User: Which surface of the target, the large subunit of exodeoxyribonuclease VII from Gammaproteobacteria, does this minibinder cover?

Target: MSEPQFSLSEYLSTVQEVIQVAFNEPVWVKAKIRNLSIQGGHYYLELAEKDEHTDKVVASCRATIWKFSTAKIVLKFERESGVELSKDLNVLIKVKASL

Starting design: MYLFAKKNSKYYKEIKKILKKEKKSLKKLKKLYKNASIDDQINIFATALQVLAELKNGNSIAIYDFDNEEDLKEQWEDFLEVLKEFGYSLEEDD

In silico complex, binder last:
């Protein structure tokens, strides 16, 4: 059987399709809250991952919880976990890639 | 390489253009939402939340959740009020 050939565009499109299938469902992502600020009822988070051996930031991302979402997200988290959402907390965040 | 950096909404470029305009108007965004099917309304809402988070909190993701269509409609109206807090209005730029 001969090896398959792809045009460049066919290859890139095929790779993207495989990735979309792999991340079709939400996944849990671990992060530490490096900073948390509440302004106008909105939560502005800085999330980070640190290398446990060097204590250097490996990845970082900002996140926003708009105030109308806080009951479903923040209050639920606090009720279920028994702790206040705060700086330096390690959390699991459920993420779904945008389609 | 950006093959999987982002699963793009078909509305991302349009919503980004709408929300980045110097004249901050809600009219086009509301029209886009009103004229869409329920599945597209979910996509438009999620995309708009993400775009606003990017504009107001740098390279930020928006965290959201909703239970059903009625909840989505209520959150959409709440989102429009948040946009007004950031200076957006129903008046259209000429």
């Amino acid at each position: 059987m001969s090896e398959p050939q792809f045009s460049l565009s066919e290859y890139l499109s095929t790779v993207q399709e495989v990735i979309q299938v792999a991340f079709n469902e939400p996944v849990w992502v671990k992060a530490k809250i490096r900073n948390l600020s509440i302004q106008g009822g909105h939560y502005y988070l800085e999330l980070a991952e640190k290398d446990e051996h060097t204590d250097k930031v490996v990845a970082s991302c900002r996140a926003t919880i708009w105030k109308f979402s806080t009951a479903k997200i923040v209050l639920k988290f606090e009720r279920e976990s028994g702790v206040e959402l705060s700086k330096d907390l390690n959390v699991l965040i459920k993420v779904k890639a945008s389609l | 390489m950006y093959l999987f950096a982002k699963k793009n909404s078909k509305y991302y470029k349009e919503i980004k253009k709408i929300l980045k305009k110097e004249k901050k108007s809600l009219k086009k965004l509301k029209k886009l939402y009103k004229n869409a099917s329920i599945d597209d309304q979910i996509n438009i809402f999620a995309t708009a939340l993400q775009v606003l988070a990017e504009l107001k909190n740098g390279n930020s993701i928006a965290i959201y959740d909703f239970d059903n269509e009625e909840d989505l409609k209520e959150q959409w109206e709440d989102f429009l009020e948040v946009l007004k807090e950031f200076g957006y209005s129903l008046e259209e730029d000429d």

Advisor: It lies along the target's strand from Cys61 to Ile65 and covers the exposed Trp66 and Phe68, with salt bridges to Lys67 and Lys72. All structures and outcomes here are computed predictions, not laboratory measurements.

User: What happens with S9N and A53L?

Advisor: Predicted binding is reduced. The binder's Ser9 has no stable contact, while Ala53 grazes the target's Thr64 and Trp66. Leucine may crowd that spot, but the mutant has no reliable pose, and the edits cannot be separated.

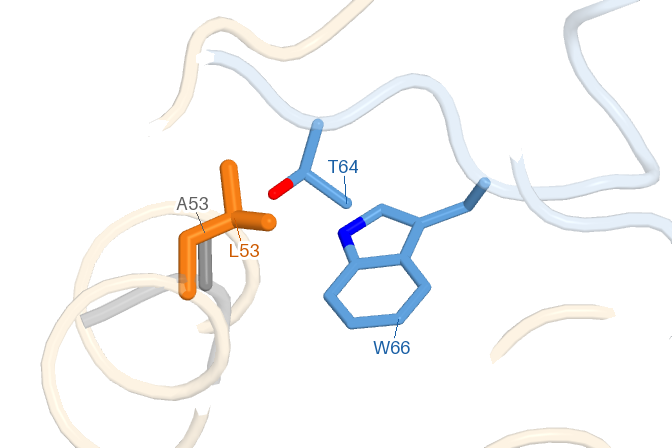
A53L is overlaid on the earlier pose near Thr64 and Trp66, with the old side chain gray, the new one orange and target residues blue. Only one of the repeated predictions is pictured each time, with dashes for its possible hydrogen bonds; the text counts only contacts that most of the models share.

User: And Y2W?

Advisor: It is predicted to strengthen binding greatly. Tyr2, in the binder's first strand, makes no lasting contact. Tryptophan packs against the target's Leu45, Ile73 and Ile93, and its backbone hydrogen-bonds with Lys94 and Lys96. The larger ring probably fills a hydrophobic pocket and anchors the strand pairing. This mutant becomes the working design.

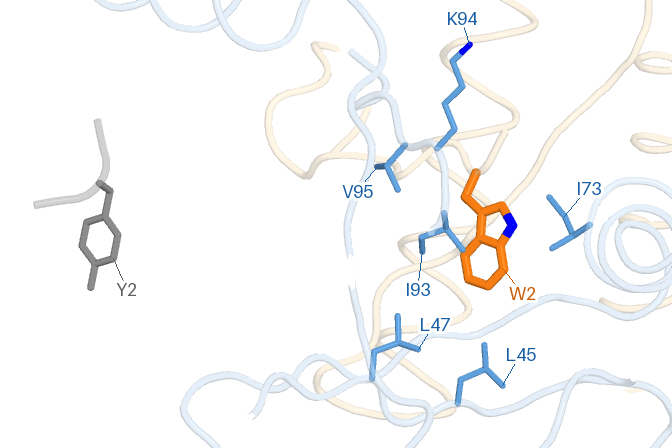
Y2W is shown near the target's Leu45, Ile73 and Ile93, with the old binder overlaid on the new pose.

User: What about N43F with Q75G?

Advisor: This mutant is predicted to bind far more weakly and has no dependable pose. The binder's Asn43 only brushes the target's Leu99, whereas Gln75 rests on Phe68. Glycine removes that side chain and may loosen helix 4, though either edit could be responsible.

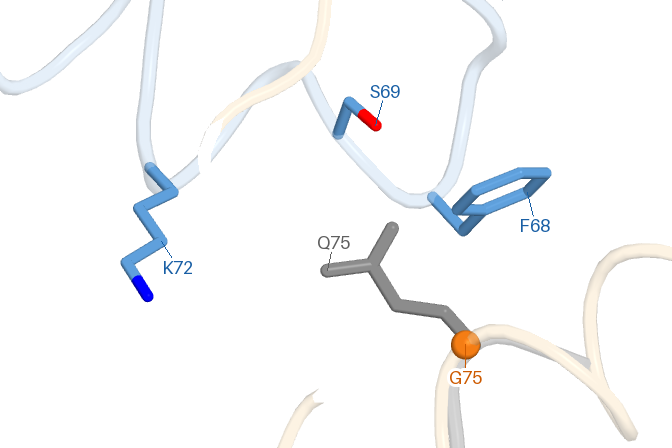
Q75G is shown with the target's Phe68, Ser69 and Lys72.

User: And K6G with Q75E?

Advisor: Predicted binding is sharply reduced, leaving no trustworthy pose. The binder's Lys6 touches the target's Ala97 and pairs its backbone with Ser98. Glycine could make that loop too flexible, or glutamate's charge could sit poorly against the target's Phe68.

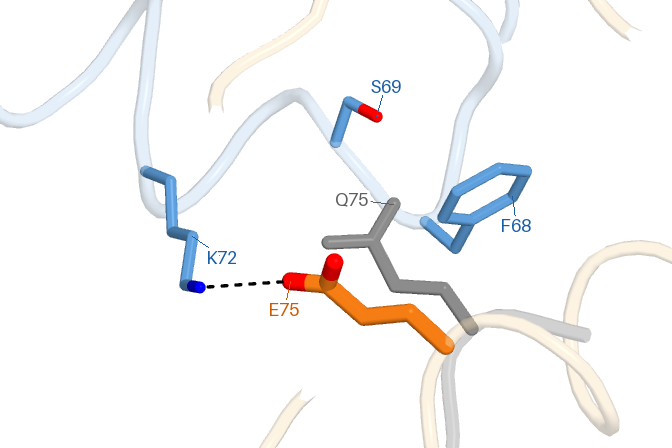
Q75E appears beside the target's Phe68, Ser69 and Lys72.

User: What does L52K do?

Advisor: It is predicted to weaken binding greatly. Both side chains reach from helix 3 to the target's Trp66, but the binder's Trp2 loses Leu45 and Ile73. A charge in this hydrophobic spot may shift the binder's seating.

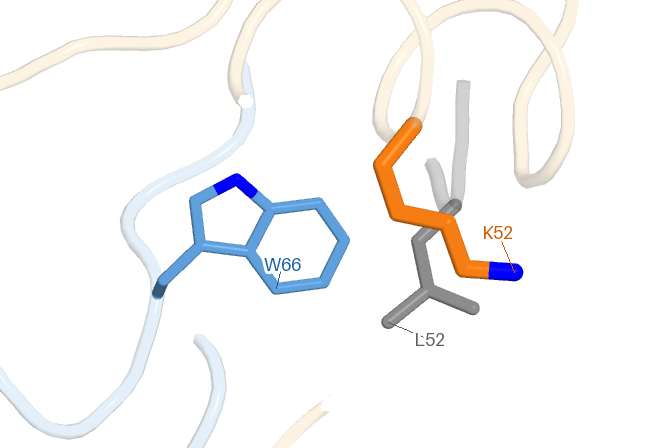
L52K is shown against the target's Trp66.

User: And N57Y?

Advisor: Predicted binding falls steeply. The binder's Asn57 packs on the target's Tyr44 and hydrogen-bonds to Thr64. Tyrosine keeps Tyr44 and adds packing on Arg62, but loses the Thr64 bond, and the binder's Ser60 lets go of Thr64's backbone. A small polar group seems to suit this network better.

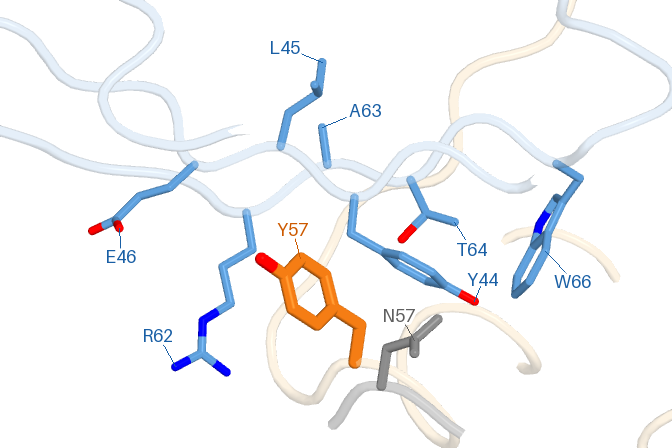
N57Y is shown near the target's Tyr44, Arg62 and Thr64.

User: How do W2F and F79D fare together?

Advisor: They are predicted to weaken binding severely, and no convincing pose emerges. Phenylalanine may underfill the pocket that holds the binder's Trp2, while aspartate puts a charge where Phe79 meets the target's Phe68. Either could explain it.

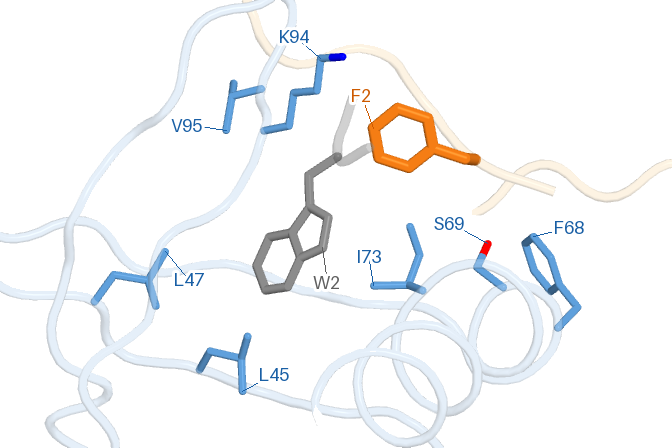
W2F is overlaid on the earlier pose near the target's Leu45, Ile73 and Lys94.

User: What about D65W?

Advisor: Predicted binding is essentially unchanged. The binder's loop residue Asp65 skims the target's Lys72 and Ile73. Tryptophan packs on Lys72, but the binder's Ile63 loses Ile73, perhaps an even trade. The working design keeps aspartate.

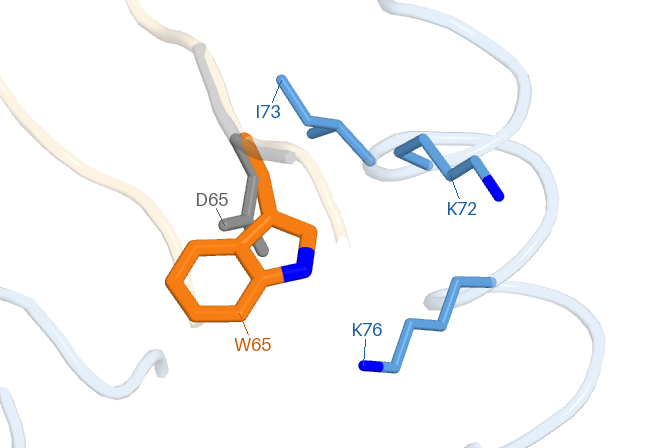
D65W appears with the target's Lys72, Ile73 and Lys76.

User: And A62D?

Advisor: The mutant is predicted to bind much more weakly, with no reliable pose. The binder's Ala62 lightly touches the target's Thr64 and Trp66, between residues that pair with the target's strand. There is probably little room or water there for a carboxylate.

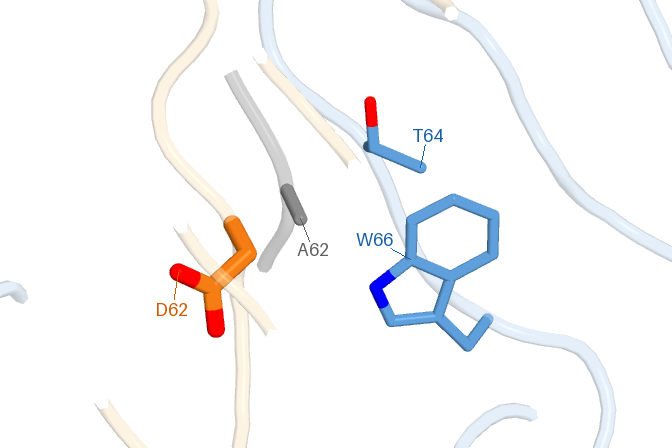
A62D is shown beside the target's Thr64 and Trp66.

User: What comes of L52M with F79L?

Advisor: Predicted binding is improved. Like their predecessors, the binder's Met52 packs on the target's Trp66 and Leu79 on Phe68, and the binder's Lys56 now reaches Trp66 too. These nonpolar, nonaromatic chains may fit the rings better, though neither can be credited alone. Both enter the working design.

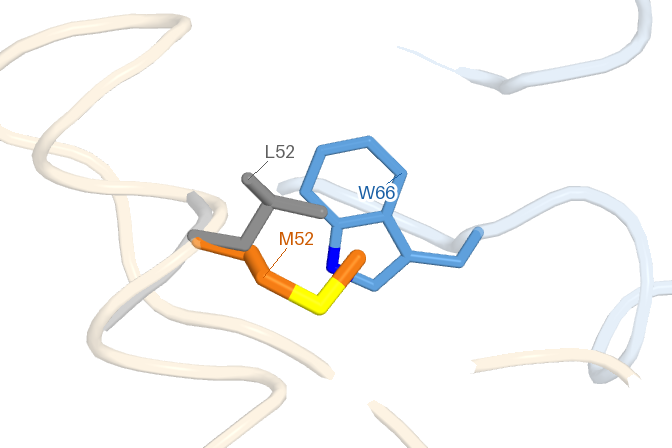
L52M is shown against the target's Trp66.

User: And K7Y with L49H?

Advisor: Predicted binding drops heavily, and the pose becomes uncertain. The binder's Lys7 has no persistent contact, but Leu49 packs against both Trp66 and Phe68 of the target. Polar histidine in that greasy spot is the likelier cause, though it is not tested alone.

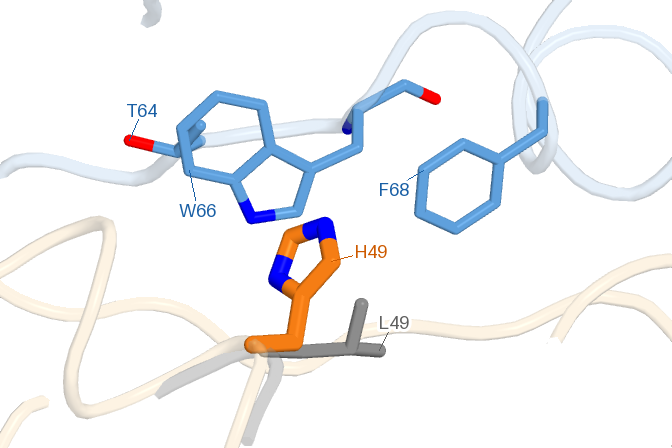
L49H is overlaid on the earlier pose near the target's Thr64, Trp66 and Phe68.

User: What does M52F do?

Advisor: It is predicted to weaken binding substantially. Phenylalanine still meets the target's Trp66, but the binder's Phe86 loses that ring, possibly through crowding. Since lysine also fares poorly, the position seems to need a chain that is both nonpolar and aliphatic.

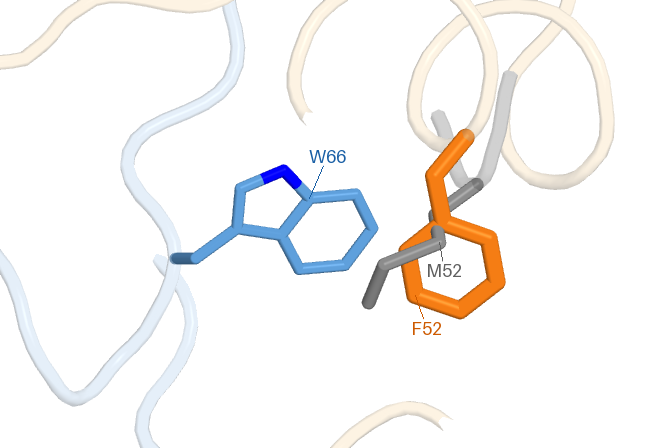
M52F appears next to the target's Trp66.

User: How about A46G and K56L?

Advisor: This mutant is predicted to bind far more weakly. In helix 3, Gly46 loses alanine's faint touch on the target's Ser98, while Leu56 packs on Trp66 as lysine does. The binder's Phe4 also loses its backbone bonds to the target's Lys96 and Ser98. That lost pairing may explain the drop, but the contacts do not reveal which edit causes it.

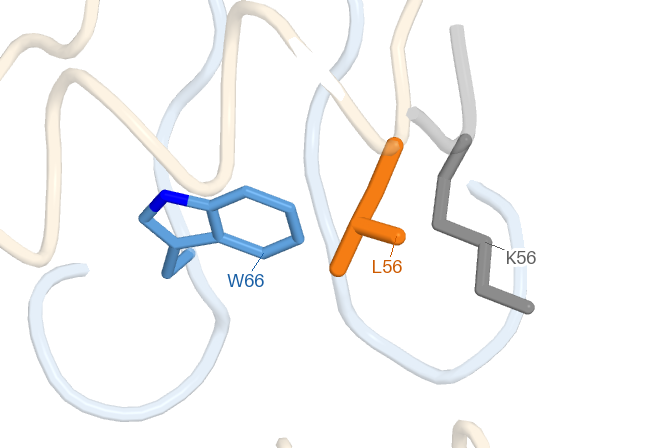
K56L is shown with the target's Trp66.

User: And Y64F?

Advisor: It is predicted to strengthen binding. The binder's loop residue Tyr64 packs on the target's Ser98 and hydrogen-bonds to it. Phenylalanine keeps only the packing, while the binder's Phe4 gains contact with Lys96 and Ala97. Dropping the hydroxyl may let the neighboring strand settle closer. The edit joins the working design.

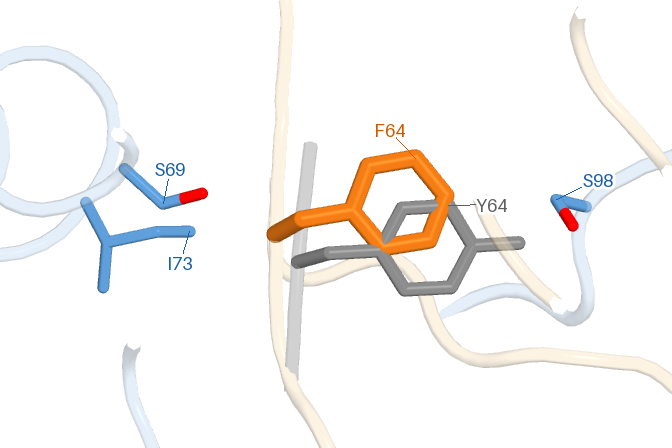
Y64F is shown with the target's Ser69, Ile73 and Ser98.

User: What about S60Q?

Advisor: Predicted binding is greatly reduced. The binder's Ser60 hydrogen-bonds to the target's Arg62 and Thr64. Glutamine still bonds to Arg62 and touches Cys61, but loses Thr64, and nearby loop contacts rearrange. It is probably too long for serine's niche.

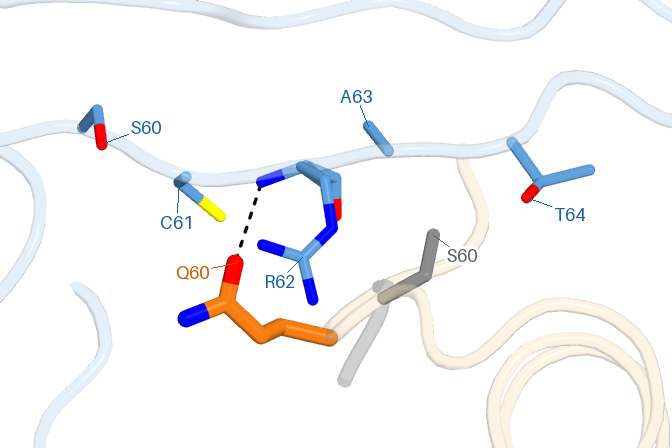
S60Q appears along the target's strand from Ser60 to Thr64.

User: And F45Y?

Advisor: The mutant is predicted to bind more weakly. Either ring packs from helix 3 onto the target's Phe68, but the binder's Phe4 loses its packing on Lys96 and Ala97. The hydroxyl gains no partner on the target and may be costly to bury.

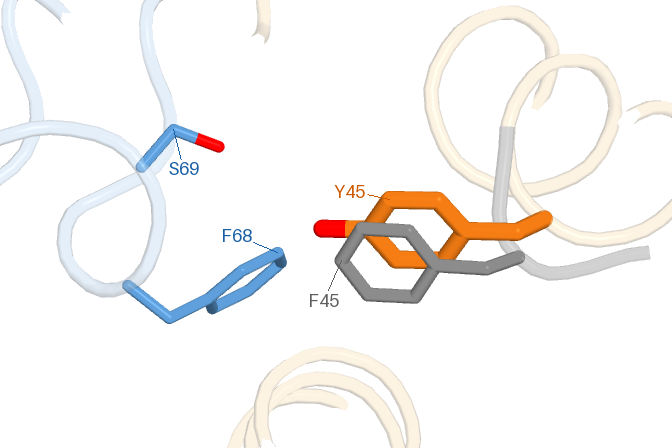
F45Y is shown beside the target's Phe68 and Ser69.

User: What does I61Y do?

Advisor: Predicted binding is reduced. The binder's Ile61 packs on the target's Cys61 and Ala63. Tyrosine keeps Cys61 and the backbone pairing but loses Ala63, and the binder's Phe4 slips off Lys96 and Ala97. Compact, branched isoleucine apparently fits this surface better.

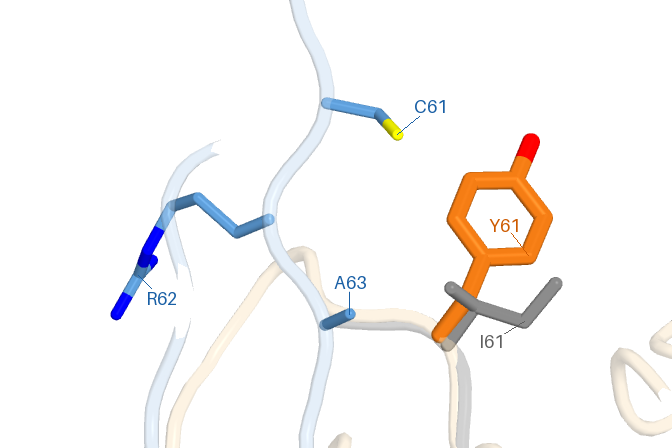
I61Y appears with the target's Cys61, Arg62 and Ala63.

User: Which design comes out best overall?

Advisor: The one carrying Y2W, L52M, F79L and Y64F, which is predicted to bind far more tightly than the start, with a confidently modelled interface.

Final design: MWLFAKKNSKYYKEIKKILKKEKKSLKKLKKLYKNASIDDQINIFATALQVMAELKNGNSIAIFDFDNEEDLKEQWEDLLEVLKEFGYSLEEDD

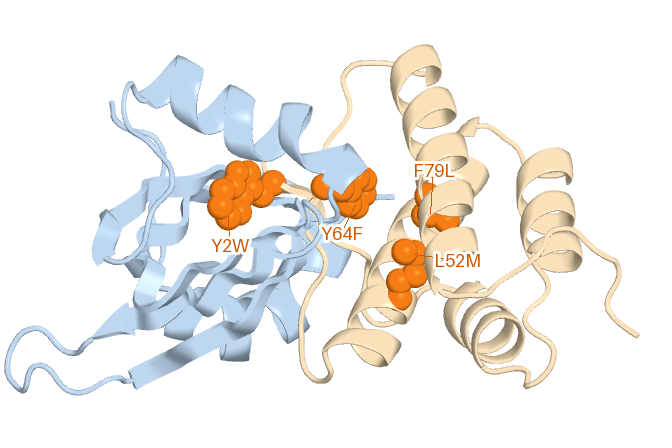
The final complex shows the target in pale blue and the binder in pale orange, with side chains that differ from the start as orange spheres.

User: So what does this target want from a binder?

Advisor: The predictions favor backbone pairing along two target segments, Arg62 to Thr64 and Lys94 to Ser98. Tryptophan at binder position 2, against the target's Leu45, Ile73 and Ile93, brings the largest predicted gain, and phenylalanine is preferred to tyrosine at 64.

The target's Trp66 and Phe68 favor a nonpolar cover, supplied by the binder's Phe45, Leu49, Met52, Leu79, Val82 and Phe86. Along the target's Arg62 to Thr64, the binder does best with small polar Asn57 and Ser60, branched Ile61 and small Ala62. Its acidic residues at 67, 71 and 85 meet the target's Lys67 and Lys72, though no edit tests them.

The predictions argue against charge at binder positions 52 and 62, aromatic rings at 52, 57 and 61, a longer chain at 60 and an added hydroxyl at 45.